Scientist: The target is a CBS domain-containing protein from Cystobacterineae, and the site spans a helix and its neighbouring loops.

The target sequence is MLTVDELMTRELVTLKEDDDIVRGDDLLAEYDIRHLPVVKDGKLVGLVSHRDLIRALARHERSPGSPPLQVRDIMTRAPETLRPRSSVREAIHKLLDRKFGCVPVVEDGDRLVGILTETDLIRLAGRLLDKDERH

The starting nanobody, numbered sequentially along its chain, is QVQLVESGGGVVQPGRSLRLSCAASGFTVSSSMMGWYRQAPGKQRELVARIRTRGGSTNYADSVKGRFTISRDNSKNTMYLQMNSLKPEDTAVYYCAAYVLDPDGYAEKYWGQGTQVTVSS

How do they meet?

Colleague: The nanobody's CDR loops and part of its framework surround the target's helical E30 and Y31, while CDR3 also reaches the target's loop around T14. The structures and changes in binding are all computed predictions rather than measurements.

Scientist: The first round pairs T53H in CDR2 with Y106I in CDR3. T53 hydrogen-bonds to the target's E11. Y106 lies against target L15, K16, D19 and R23, with hydrogen bonds to D19, R23 and, through its backbone, T14. What happens?

Colleague: The pair scores far below the start, with no reliable pose. Isoleucine lacks tyrosine's ring and hydroxyl, a plausible cost, but either replacement could be responsible.

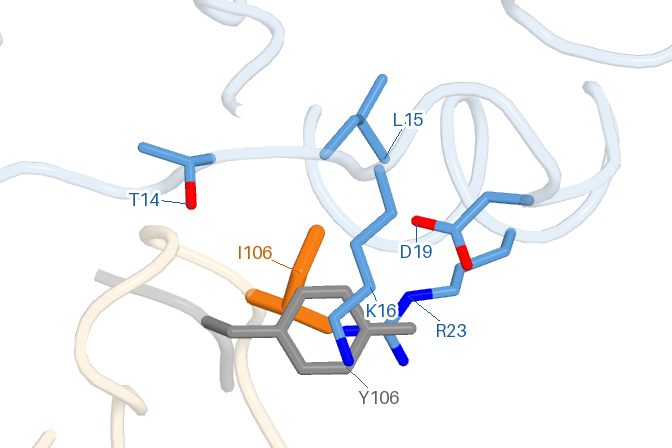
Y106I is overlaid on the earlier pose near target T14, L15, K16, D19 and R23, with the old side chain gray, the new orange and target residues blue. Only one of the repeated predictions is pictured each time, with dashes for its possible hydrogen bonds; the text follows the consensus of the predictions, so the two can differ.

Scientist: What about S32Y in CDR1, where serine makes no lasting target contact?

Colleague: It scores far below the start and cannot be placed confidently. The contacts don't explain this; perhaps the bulky ring disturbs the loop.

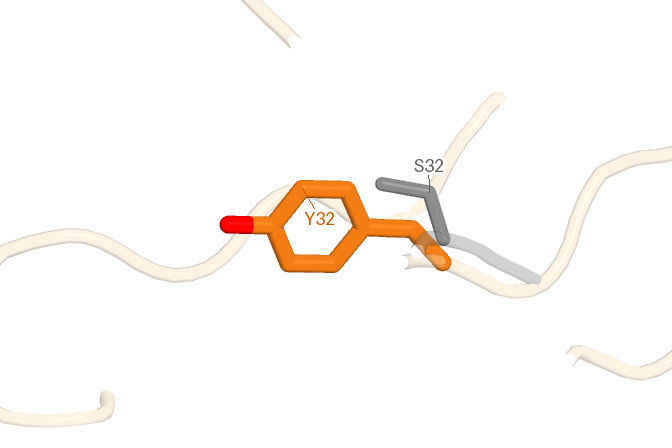
S32Y is overlaid on the earlier pose.

Scientist: And R54D in CDR2? The arginine hydrogen-bonds to the target's T9 and sits near its similarly charged R123.

Colleague: That scores far below the start, leaving the pose uncertain. Aspartate may be repelled by the target's nearby E11 and D120.

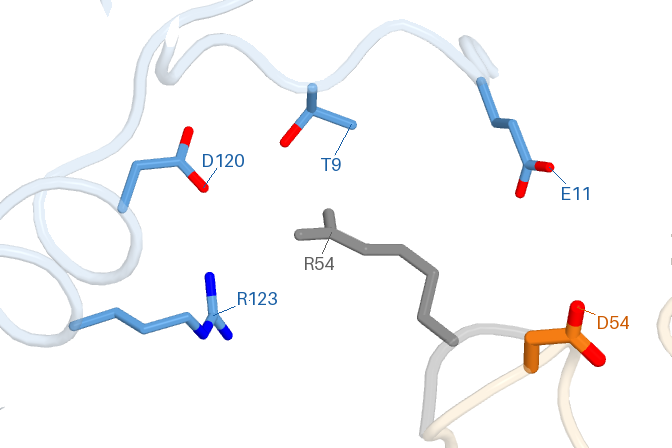
R54D is overlaid on the earlier pose near target T9, E11, D120 and R123.

Scientist: Next is R52Q with A107I. R52 hydrogen-bonds to the target's E30 backbone and touches its Y31 and D32, while A107's backbone bonds to target R23.

Colleague: Together they score far below the start, without a dependable pose. Glutamine may lack the reach, or branched isoleucine may crowd the helix; their effects aren't separated.

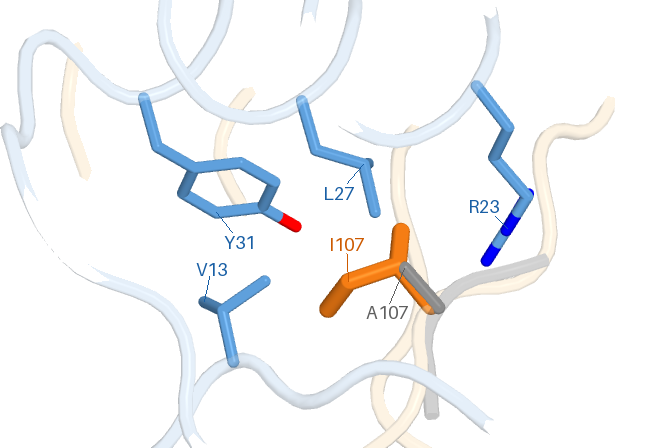
A107I is overlaid on the earlier pose near target V13, R23, L27 and Y31.

Scientist: How about M33Y with A107Y? M33, in CDR1, rests against target E30 and Y31, and A107 has that backbone bond.

Colleague: This variant also scores far below the start, and its placement is unclear. One or both rings may be too large for the space.

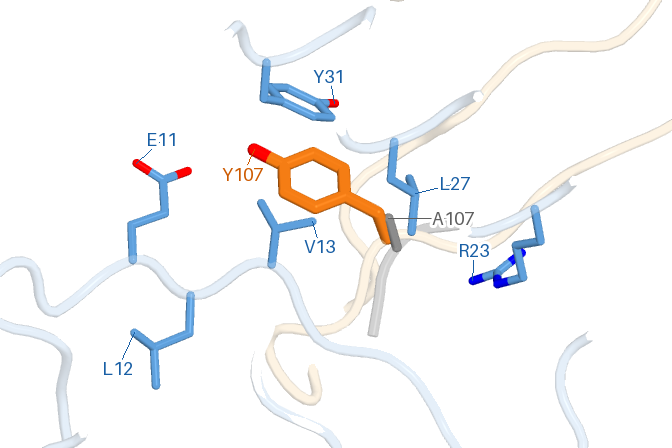
A107Y is shown with target E11, L12, V13, R23, L27 and Y31.

Scientist: What does G105S do? This CDR3 glycine hydrogen-bonds to target T14, including backbone to backbone.

Colleague: It scores below the start, with no trustworthy pose. Serine could in principle make the same backbone bonds, so the contacts leave the loss unexplained.

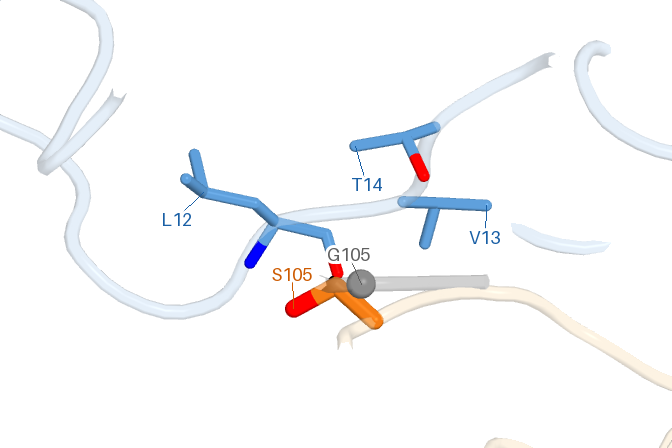
G105S is shown with target L12, V13 and T14.

Scientist: And T53N, replacing the threonine that bonds to target E11?

Colleague: It scores about level with the start, which remains the best design so far. Asparagine only grazes target E11 and Y31, and the binder's Y37 loses its hydrogen bond to target E30. Neither lost bond seems decisive here.

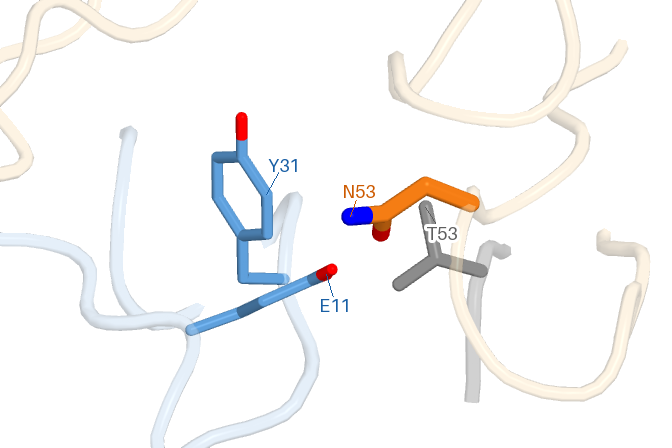
T53N is shown with target E11 and Y31.

Scientist: The next round combines M33L, at the contact with target E30 and Y31, and G105N, at the backbone pairing with target T14.

Colleague: That scores far above the start, and both replacements carry forward. L33 keeps methionine's partners. N105 keeps the T14 bonds and adds contact with target L12, though the binder's Y106 loses its backbone bond to T14. Leucine may fit the helix better, or asparagine may help by covering more of the loop, but neither is tested alone.

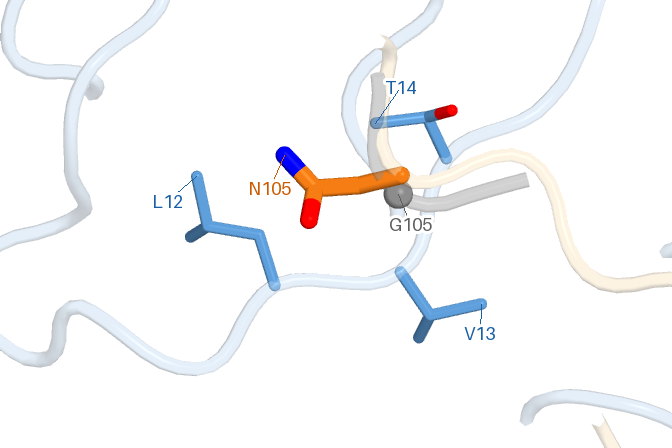
G105N is shown with target L12, V13 and T14.

Scientist: In this design, R54 only brushes target E11. What about R54S?

Colleague: It scores roughly even with the best design so far and isn't kept. Serine makes the same faint contact, suggesting that the positive charge is dispensable here.

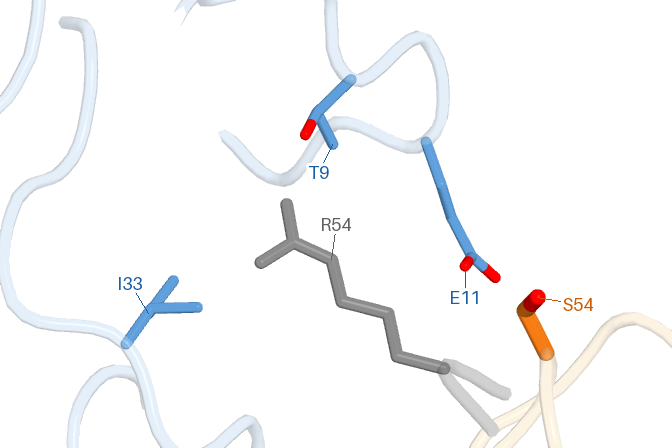
R54S is shown with target T9, E11 and I33.

Scientist: And L101A in CDR3, where leucine lightly touches target L12, V13 and Y31?

Colleague: Alanine scores far below the best design so far, with no reliable pose. Such light contacts hardly explain that; leucine may fill space that supports CDR3's shape.

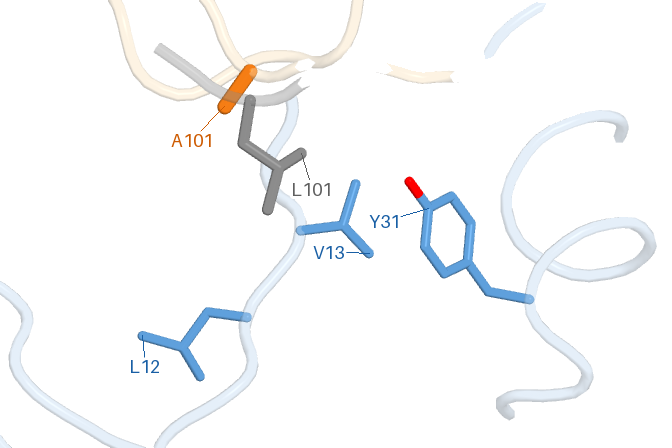
L101A is overlaid on the earlier pose near target L12, V13 and Y31.

Scientist: Now D104Y with Y106H. D104 touches target V39 and bonds through its backbone to target T14. Y106 still covers target L15 and K16 and bonds to D19 and R23.

Colleague: The combination scores below the best design so far. Y104 keeps the backbone bond but lies against target D41 and G42. H106 bonds to target T14 and the L15 backbone, and the binder's N105 gains a bond to the target's L12 backbone. These may not repay the lost D19 and R23 bonds, though Y104 could also contribute.

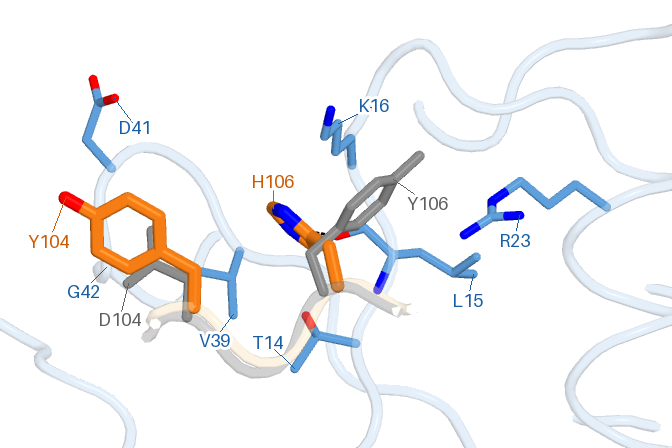
Y106H and D104Y are shown with target T14, L15, K16, R23, V39, D41 and G42.

Scientist: What of T53N with Y99L? T53 bonds to target E11, and Y99, in CDR3, lies across target L27, E30 and Y31.

Colleague: They score far below the best design so far, and the pose is uncertain. T53N alone changes little in the starting design, so suspicion falls on losing the broad ring against the helix, although the background differs.

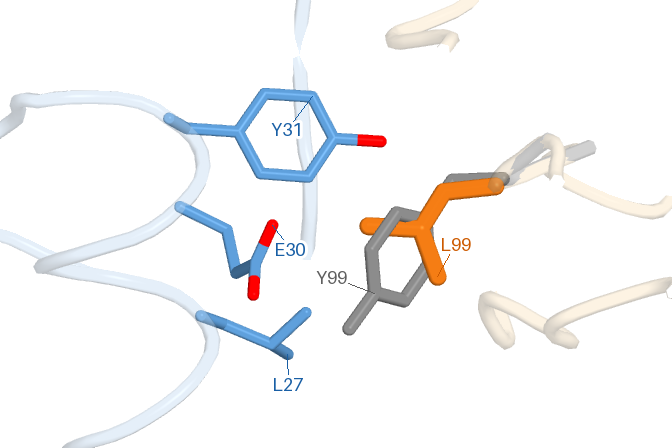
Y99L is overlaid on the earlier pose near target L27, E30 and Y31.

Scientist: And R54G, removing the side chain that skims target E11?

Colleague: It scores about the same as the best design so far, so arginine stays. Glycine has no steady target contact. Like serine it is uncharged, which fits the idea that aspartate's trouble is its charge.

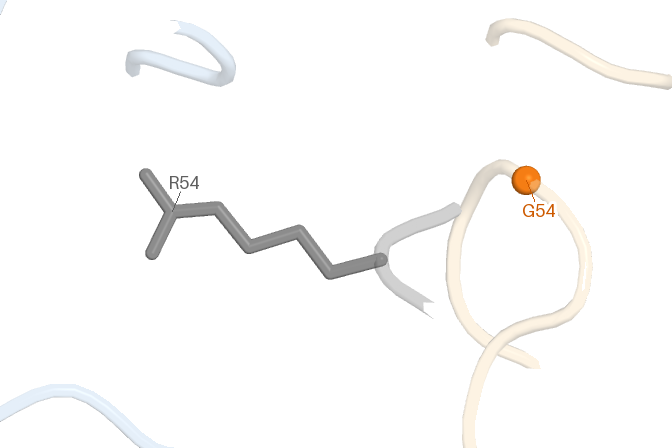
R54G is shown with the earlier binder overlaid on the new pose.

Scientist: What happens with L33P, where leucine rests against target E30 and Y31?

Colleague: Proline scores above the best design so far and carries forward. It touches the same pair, while the binder's Y99 gains packing and a hydrogen bond with target D26. The binder's R52 trades its bond to the E30 backbone for packing, and its T53 and D104 lose their bonds to target E11 and T14. The compact, rigid ring may let the binder settle better against the helix.

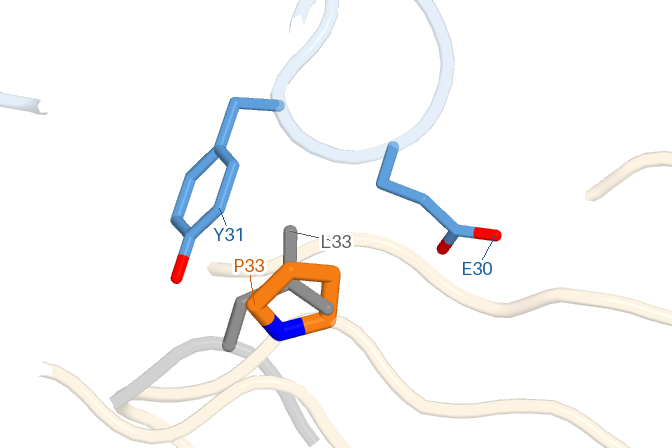
L33P is shown with target E30 and Y31.

Scientist: And Y106R? Tyrosine still contacts target L15, K16, D19 and R23, hydrogen-bonding to the latter two.

Colleague: It scores below the best design so far. Arginine forms a salt bridge with target D19 and touches K16, but brings positive charge close to both K16 and R23. Repulsion and lost aromatic packing probably outweigh the bridge.

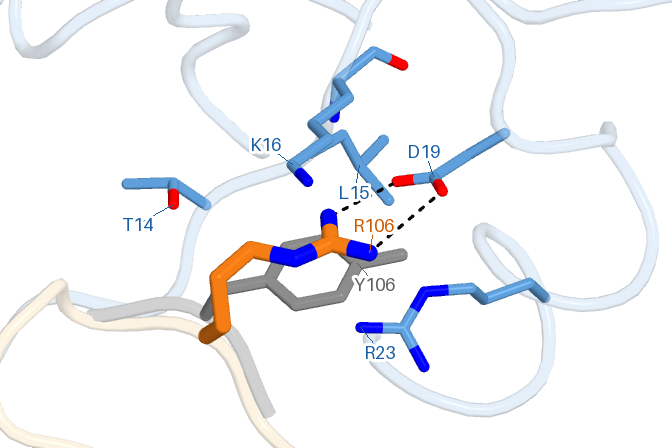
Y106R is shown with target T14, L15, K16, D19 and R23.

Scientist: Which design is best overall?

Colleague: The one carrying M33P and G105N relative to the start. It scores far above the start in predicted binding, and its interface is modelled with confidence.

Its sequence is QVQLVESGGGVVQPGRSLRLSCAASGFTVSSSPMGWYRQAPGKQRELVARIRTRGGSTNYADSVKGRFTISRDNSKNTMYLQMNSLKPEDTAVYYCAAYVLDPDNYAEKYWGQGTQVTVSS

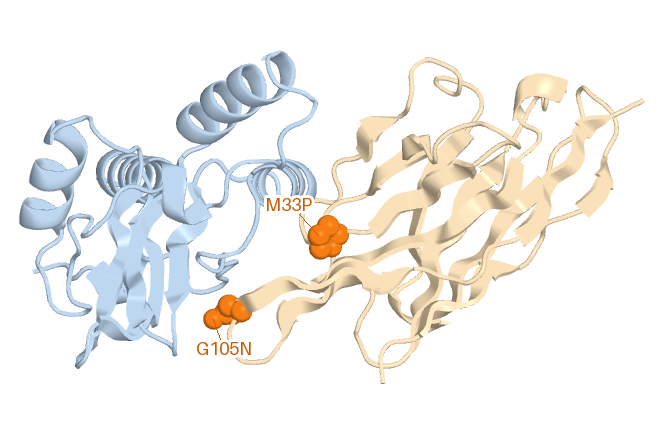
The final complex shows the target in pale blue and the binder in pale orange, with the side chains changed by M33P and G105N as orange spheres.

Scientist: So what does this target want from a binder?

Colleague: At the target's helix, the predictions favor compact proline at binder position 33 against E30 and Y31, and apparently tyrosine at 99 spanning D26, L27, E30 and Y31. Polar partners surround these: the binder's Y37 and R50 bond to target E30, its K109 pairs with target D26, and its R52 bonds to the target's A29 backbone.

Along the target's loop, they favor binder L101 against V13, and a backbone at 105 that pairs with T14, with asparagine also reaching L12. Tyrosine at binder 106 suits the mixed charges of target K16, D19 and R23, offering packing and hydrogen bonds without a charge of its own.

Binder position 54 tolerates small neutral residues in the L33 design, though its arginine ends up bridging to target E11. The predictions argue against aspartate there, tyrosine at 32, alanine at 101, serine at 105 and arginine at 106. Bulk at 107 also looks unfavorable, though that evidence comes only from paired replacements.